The target was a DUF4019 domain-containing protein from Alphaproteobacteria: MHRIATIIAAVALLAGCSMKADMDAGSKAIAAFHRDVDAGQYQKVWAESATDMKGSTPADRLAALLDAVHRKLGRFRSGSQVGFNDNVSGAGHTLSVTYEARYEKGAATEQFVFRMDGNRALLAGYHINSDALILG

The starting binder was an antibody Fv, numbered sequentially along each chain: VH: QVQLQESGPGLVKPSQTLSLSCTVSGGFNPDDYYLLSWIRQYPGKGLEWIGYILSSGKTNYNPSLKSRITISQHTSENQFSLKLNSVTVADTAVYYCARATLNYSLGDLQVIWGQGTMVTVSS VL: QSVLTQPPSASGSPGQSVTISCTGTSSELGDDFFVSWYQHHPGKAPKLIISEDSRRASGVPDRFSGSKSGNTASLTVSGLQAEDEAEYYCSSRLKGNRLVFGGGTKLTVL

A model of the two together, with the target as the first chain:
Amino acid sequence: MHRIATIIAAVALLAGCSMKADMDAGSKAIAAFHRDVDAGQYQKVWAESATDMKGSTPADRLAALLDAVHRKLGRFRSGSQVGFNDNVSGAGHTLSVTYEARYEKGAATEQFVFRMDGNRALLAGYHINSDALILG
Amino acid sequence: QVQLQESGPGLVKPSQTLSLSCTVSGGFNPDDYYLLSWIRQYPGKGLEWIGYILSSGKTNYNPSLKSRITISQHTSENQFSLKLNSVTVADTAVYYCARATLNYSLGDLQVIWGQGTMVTVSS
Amino acid sequence: QSVLTQPPSASGSPGQSVTISCTGTSSELGDDFFVSWYQHHPGKAPKLIISEDSRRASGVPDRFSGSKSGNTASLTVSGLQAEDEAEYYCSSRLKGNRLVFGGGTKLTVL
């Protein structure tokens, strides 16, 4: 009974620490993403991305989207995570984050998908919805 | 290629409600982020933005018309609509619908307008 | 209603350049606001030709150019052709994502 209870408590603590580490890595990656987009370093975003991203999205297509985000929305100001999914499976480890962002010229909802690689979160997917992107 | 077509009565009496529909060829994909607008053009004058509805159902109306406007989506019929209450002769115009989307592959804005429908308000 | 001011007409001969102005207040055309230009041939759907002050829409010839300085936006049509005869409207996206339009300019190709 003591050994079973000890094992259960240790597993719960490790799972909690692992999720917090993933969320911290994701938060740092999102902050770096916004800094790089503000600096116009779109090729850097692609170069540092996961193999998933590089295999599915040419560098010039990602750069065109990120340039449109920067041109139309201006500089990033603030934001917060409003949802997440931390998935560990046979296909690997991914962290999806829904992020509410405020930019100089409008608000946006951003979806990030990260491939987790140790303590790093590598961009595997990006999507953005904003009125300001479609109003002209 | 998406196409838009306005439909509705060409003549409406003062104090009545103007009701227009816009048919969107290809319909509405719930996974798409789009903006659907109504714009009007007065005889011999420029354009006036009436309002829009987003794919989410959120609306934004021109403040000068806000108390009289309703814009709605009818996704099962591939349409969205404009209702303008309590019309007067001043509401005589060509009414246009439009759809805006972002082409995520190119980062380019796509805006498609209908050809417009003339609405006359007269007794 | 027209919030932005455009000349009611403009004209040019084939091959010449014509510039159409669009003037507003700093809250309409200032540095924080984007200008778009629409081409409208009577009986047809209006067409977006310029967005973001100077960005040509897909498929628009490079003889169309846009600029903005201070509270004035400009559309320039160079190498003027007969099919350029149309009405041209500027628009701005204001605070609160409201759209306003100019009164329109009828461009005649002589």

The site combined a helical stretch of the target (R61 to K72), a short strand (H127 to N129) and a helical tail (D131 to L135). At the start, heavy Y104 lay against target L65, H127 and I128, while heavy Y33, L35, Y52, L102 and L109 gathered around the tail. Light E52 formed salt bridges with target R71 and K72. All structures and outcomes described here were computed, and none was measured.

## Candidate 1: heavy Y33H/Y52V

Heavy Y33H/Y52V underperformed the starting design in silico. Like the tyrosine, heavy H33 rested on target N129, S130 and I134 and hydrogen-bonded to D131, and it added a bond to the S130 backbone. Heavy V52, however, no longer reached target L135. Losing that nonpolar contact may have been the cost, although the swaps were not tested separately.

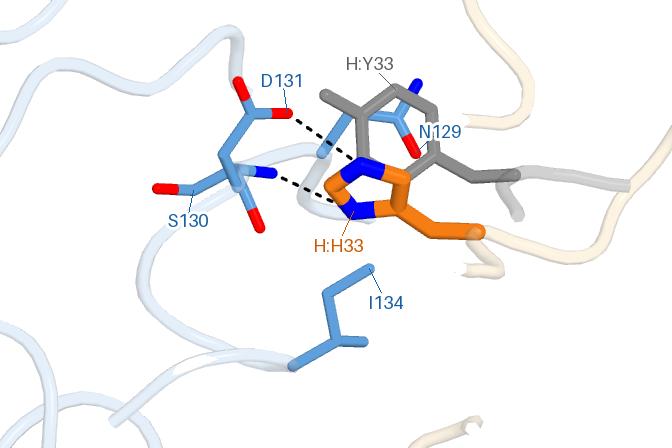
Heavy Y33H beside target N129, S130, D131 and I134, with the old side chain in gray, the new one in orange and the target in blue. Only one of the repeated predictions is pictured each time, with dashes for its possible hydrogen bonds; a bond that most other predictions lack is treated as absent in the text.

## Candidate 2: heavy Y33E, light R55P

The predicted effect of heavy Y33E with light R55P was strongly negative. The complex could not be placed with confidence, leaving no new contacts to interpret. Glutamate may have been repelled by target D131, and proline may have distorted the light-chain loop beside target R71.

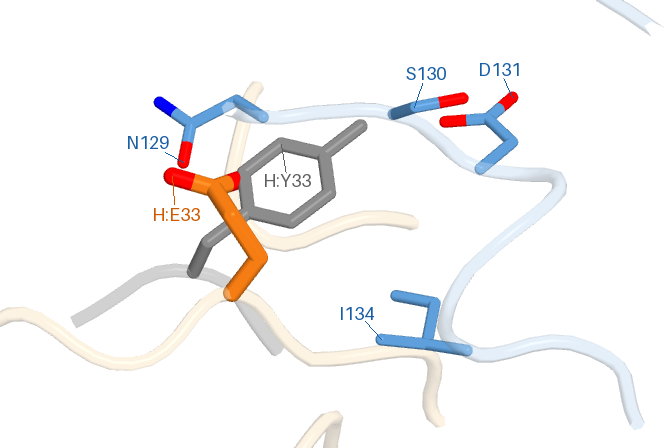
Heavy Y33E, laid onto the earlier design's pose, with target N129, S130, D131 and I134.

## Candidate 3: heavy Y34S/L106R

Heavy Y34S/L106R was computed to be neutral. Before and after the swaps, heavy position 34 only grazed target I134 and heavy position 106 only grazed target A64. Light L99 picked up a contact with target L135, to no evident benefit. Such marginal positions apparently tolerated considerable changes in size and charge.

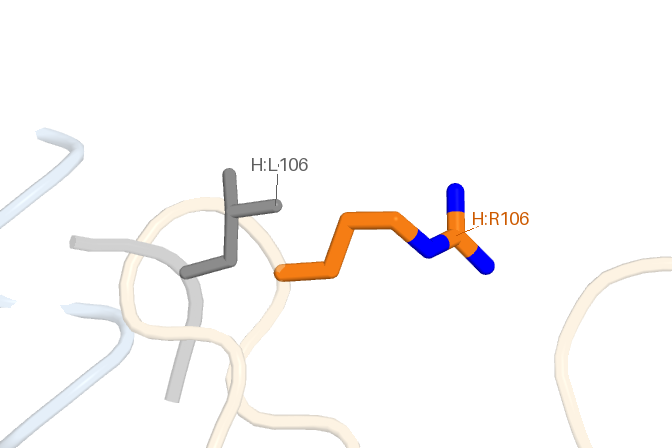
Heavy L106R, with no target residue close enough to be drawn.

## Candidate 4: heavy Y33P, light R55Y

Heavy Y33P with light R55Y was computed to be unfavorable. Heavy P33 still touched target N129 and I134 but lost S130 and the hydrogen bond to D131. Light Y55 kept the contact with target R71 while removing a close pairing of positive charges. Any relief from that repulsion may have been outweighed by proline, which restricts the backbone and cannot donate a backbone hydrogen bond.

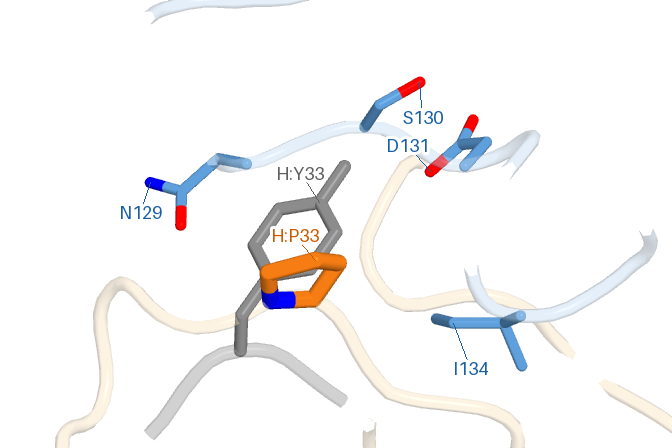
Heavy Y33P with target N129, S130, D131 and I134.

## Candidate 5: heavy Y33K/Y104R

Heavy Y33K/Y104R underperformed by a wide margin in silico, and no reliable binding arrangement emerged. Both tyrosines had combined hydrogen bonding with packing against nonpolar target residues: heavy Y33 on I134, and heavy Y104 on L65 and I128. Flexible, charged side chains were probably poor substitutes, though their separate effects remained unknown.

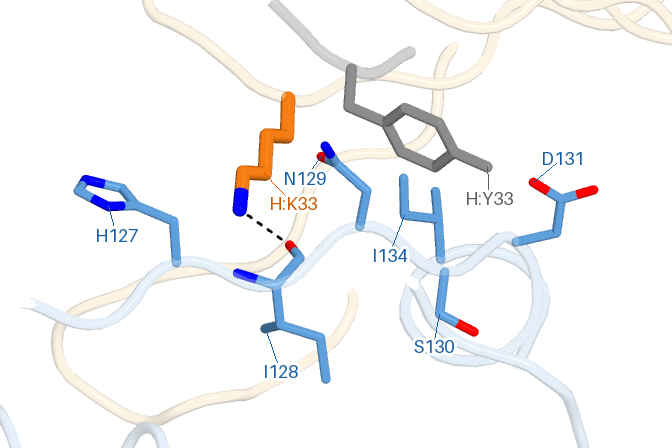
Heavy Y33K with target H127, I128, N129, S130, D131 and I134.

## Candidate 6: light D32E

Light D32E made no appreciable predicted difference. The aspartate had barely reached target K105, and the longer glutamate did no more. Opposite charges were available, but they formed no steady salt bridge. The starting design remained the running best.

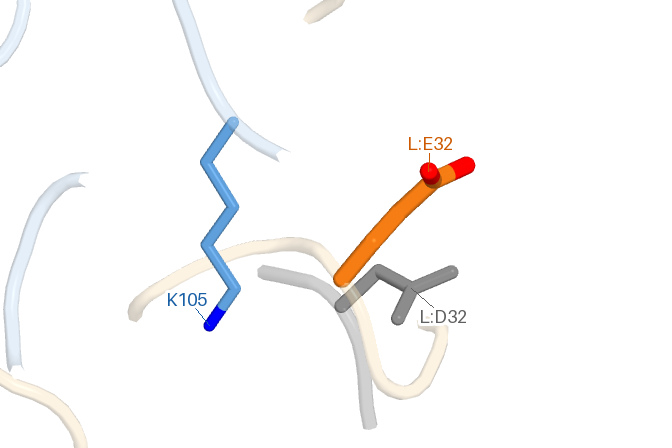
Light D32E near target K105.

## Candidate 7: heavy Y33L, light F34R

Heavy Y33L with light F34R outperformed the starting design in silico and became the running best. Heavy L33 preserved the packing against target N129, S130 and I134 without bonding to D131, suggesting that the tyrosine's hydrogen bond was dispensable.

Light R34 gave up the phenylalanine's contact with target K72 and sat near the like charge of target K105. Light E52 also ceased to pack against K72. These contacts did not explain the gain, which could be credited only to the pair of swaps.

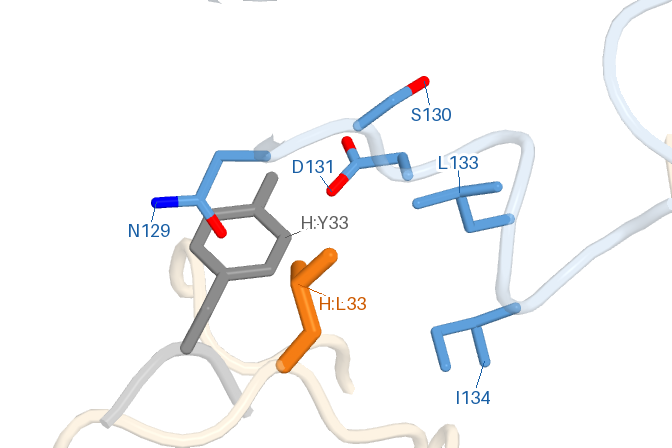
Heavy Y33L with target N129, S130, D131, L133 and I134.

## Candidate 8: heavy L54F, light R93T

The predicted effect of heavy L54F with light R93T was neutral, so neither was kept. Heavy F54 retained target D131 and exchanged L135 for N129, S130 and I134, while heavy Y52 and K58 gained contacts with D131. Light T93 kept the hydrogen bond to the target L135 backbone but no longer packed against that residue. Broader contact along the tail may simply have offset the looser hold on L135.

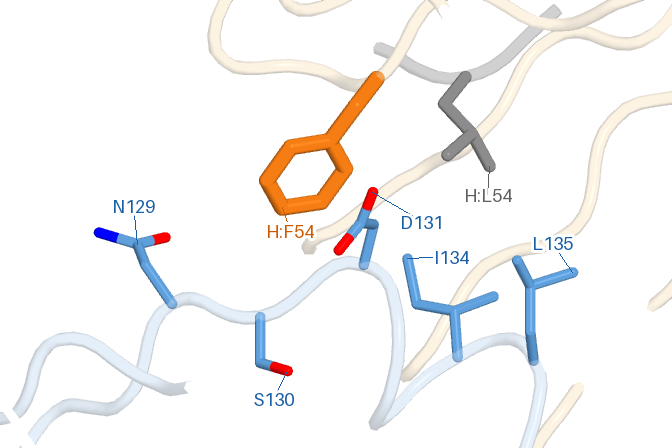
Heavy L54F with target N129, S130, D131, I134 and L135.

## Candidate 9: heavy Y104D, light R55Q

Heavy Y104D with light R55Q underperformed the running best in silico. Heavy Y104 had rested on target L65 and hydrogen-bonded to the I128 backbone, whereas the short, charged aspartate merely brushed R61. Light Q55 lost touch with target R71. The bond from the heavy G107 backbone to R71 also disappeared, as did the contact of light N97 with target L135.

New contacts from heavy Y52 and L54 to target D131 and N129, respectively, did not compensate. Vacating the space between the target's helix and strand was a plausible cause of the decline.

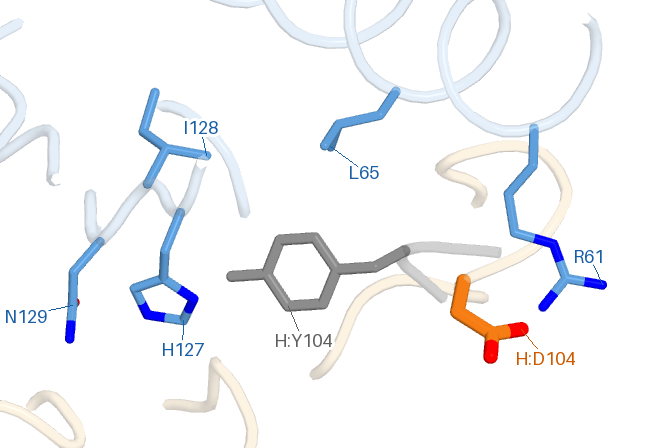
Heavy Y104D with target R61, L65, H127, I128 and N129.

## Candidate 10: heavy L33A, light R93M

Heavy L33A with light R93M was computed to be favorable, and both swaps joined the running best. Alanine surrendered the leucine's packing, but the backbones of heavy A33 and D31 now hydrogen-bonded to target N129, and heavy S56 bonded to target D131. The smaller side chain may have let the loop approach more closely.

Light M93 lost the arginine's bond to the target L135 backbone but still packed against that residue, a natural partner for a nonpolar side chain. Either swap could have supplied the gain.

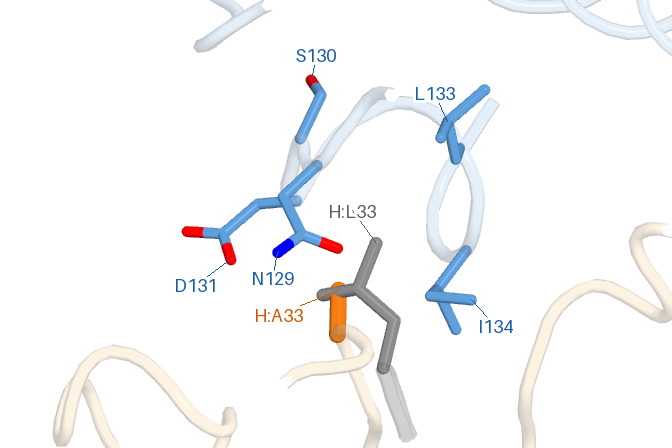
Heavy L33A with target N129, S130, D131, L133 and I134.

## Candidate 11: heavy S56D/S105D

For heavy S56D/S105D, the predicted effect was negative. Heavy D105 turned a simple contact with target R61 into a salt bridge, but heavy D56 lost the serine's bond to target D131 and only skimmed N129. The pose shifted, breaking the backbone bonds to N129 and a salt bridge between heavy K58 and D131. Meanwhile heavy Y52 engaged D131, and light R34 reached target G136. Repulsion between heavy D56 and target D131 may have cost more than the new contacts returned.

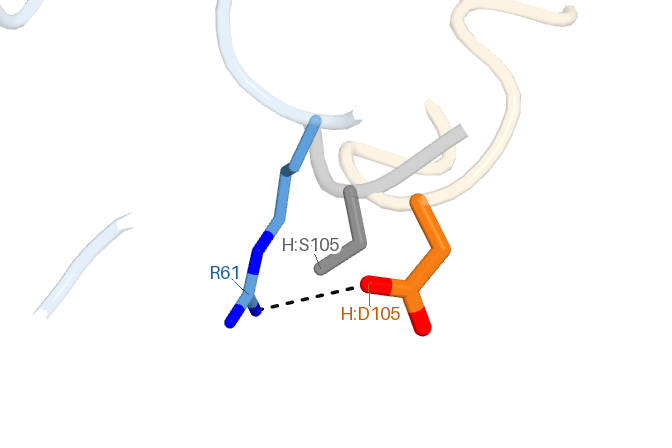
Heavy S105D with target R61.

## Candidate 12: heavy T101I/G107E

Heavy T101I/G107E was computed to be highly unfavorable, and the position of the binder became uncertain. Heavy T101 had scarcely touched target I134, while heavy G107 had bonded through its backbone to target R71. Glycine permits tight turns and close approaches, so glutamate may have crowded the helix or reshaped the loop. A contribution from the isoleucine could not be excluded.

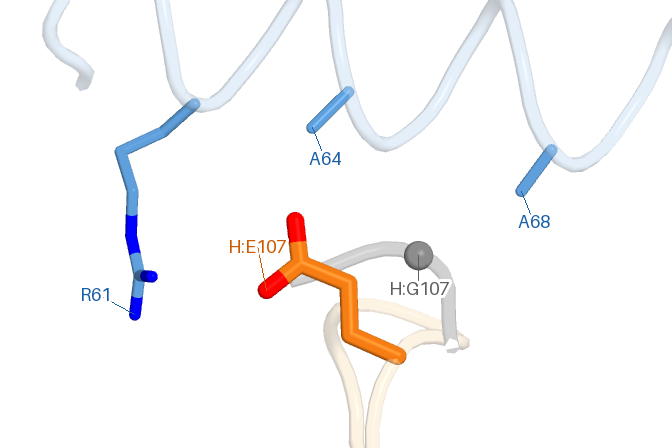
Heavy G107E with target R61, A64 and A68.

## Candidate 13: heavy Y34W, light E52D

Heavy Y34W with light E52D underperformed severely in silico. Yet heavy W34 remained at the fringe of target I134, and light D52 retained the salt bridges to target R71 and K72. Elsewhere, heavy A33 gained contact with I134, the backbone bonds to target N129 were lost, and light R55 stopped packing against R71. The bulkier ring or shorter acid may have strained the fit, but the contacts did not account for so large a drop.

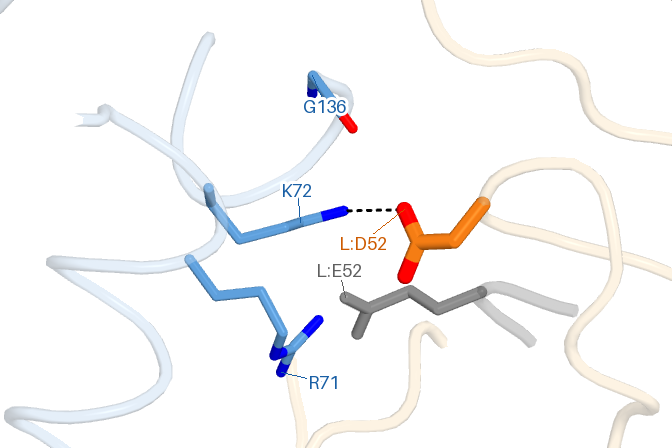
Light E52D with target R71, K72 and G136.

## Candidate 14: heavy L102F

Heavy L102F outperformed the running best in silico and was carried forward. The leucine had touched target K72 and L133. Phenylalanine kept both and extended to L65 and A68, while heavy Y104 gained contact with L133. The larger ring appeared to fill a mostly nonpolar space between the target's helix and tail.

Because this swap stood alone, the gain belonged to it. It came despite the loss of the backbone bonds from heavy D31 and A33 to target N129.

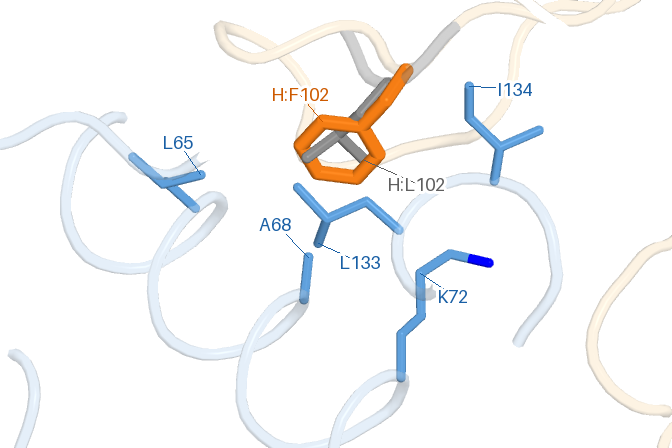
Heavy L102F with target L65, A68, K72, L133 and I134.

## Candidate 15: heavy Y104H

The predicted effect of heavy Y104H was negative. Histidine retained the contacts with target L65, H127 and I128, including the backbone hydrogen bond, but fell short of L133. Heavy F102 also lost target K72, and heavy G107 lost its bond to target R71. The backbone bonds to target N129 returned and heavy D32 bonded to target H127, without making up the difference. The larger, less polar tyrosine ring seemed better suited to this surface.

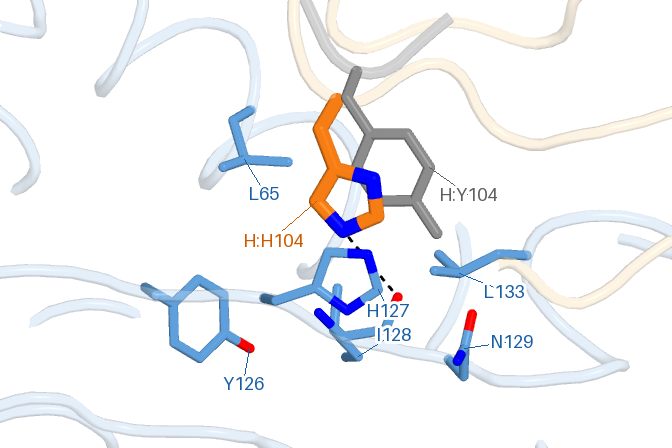
Heavy Y104H with target L65, Y126, H127, I128, N129 and L133.

## What the target wants from a binder

The best design overall was candidate 14, carrying heavy Y33A/L102F and light F34R/R93M. It far outperformed the start in silico, with a confidently predicted interface.

Its sequence was: VH: QVQLQESGPGLVKPSQTLSLSCTVSGGFNPDDAYLLSWIRQYPGKGLEWIGYILSSGKTNYNPSLKSRITISQHTSENQFSLKLNSVTVADTAVYYCARATFNYSLGDLQVIWGQGTMVTVSS VL: QSVLTQPPSASGSPGQSVTISCTGTSSELGDDFRVSWYQHHPGKAPKLIISEDSRRASGVPDRFSGSKSGNTASLTVSGLQAEDEAEYYCSSMLKGNRLVFGGGTKLTVL

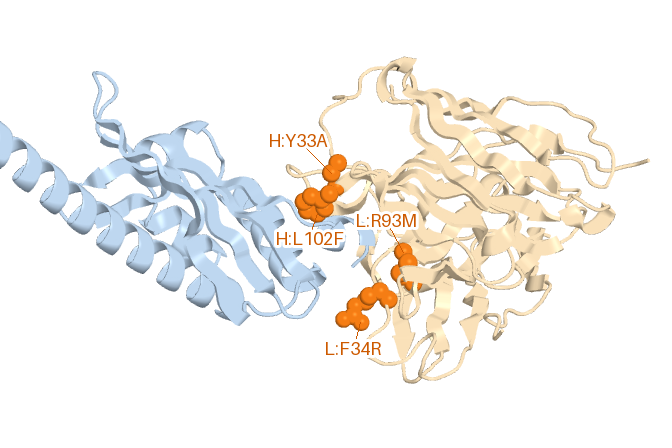
The final complex, with the target in pale blue, the binder in pale orange and side chains that differ from the start as orange spheres.

The predictions favored large aromatic side chains between the target's helix, strand and tail. Heavy F102 covered target L65, A68, K72 and L133, while heavy Y104 shared that surface and bonded to the I128 backbone. These positions had the clearest support, since each was tested by a lone swap.

Around them, heavy L35 and L109 supplied nonpolar contact with target I134, heavy Y52 and light N97 covered target L135, and heavy L54 rested on target D131. The basic pair, target R71 and K72, was met by the acidic light E52, with the backbone of heavy G107 also bonding to R71. Alanine at heavy 33, arginine at light 34 and methionine at light 93 arrived in favorable pairs, so their individual value remained uncertain.

The predictions argued against a smaller or charged residue at heavy 104. Less directly, they cautioned against charge or proline at heavy 33, an acid facing target D131, shortening heavy Y52 or light E52, and replacing heavy G107. Added hydrogen bonds and salt bridges did not reliably help, and the clearest predicted gain came from filling the nonpolar center of the site.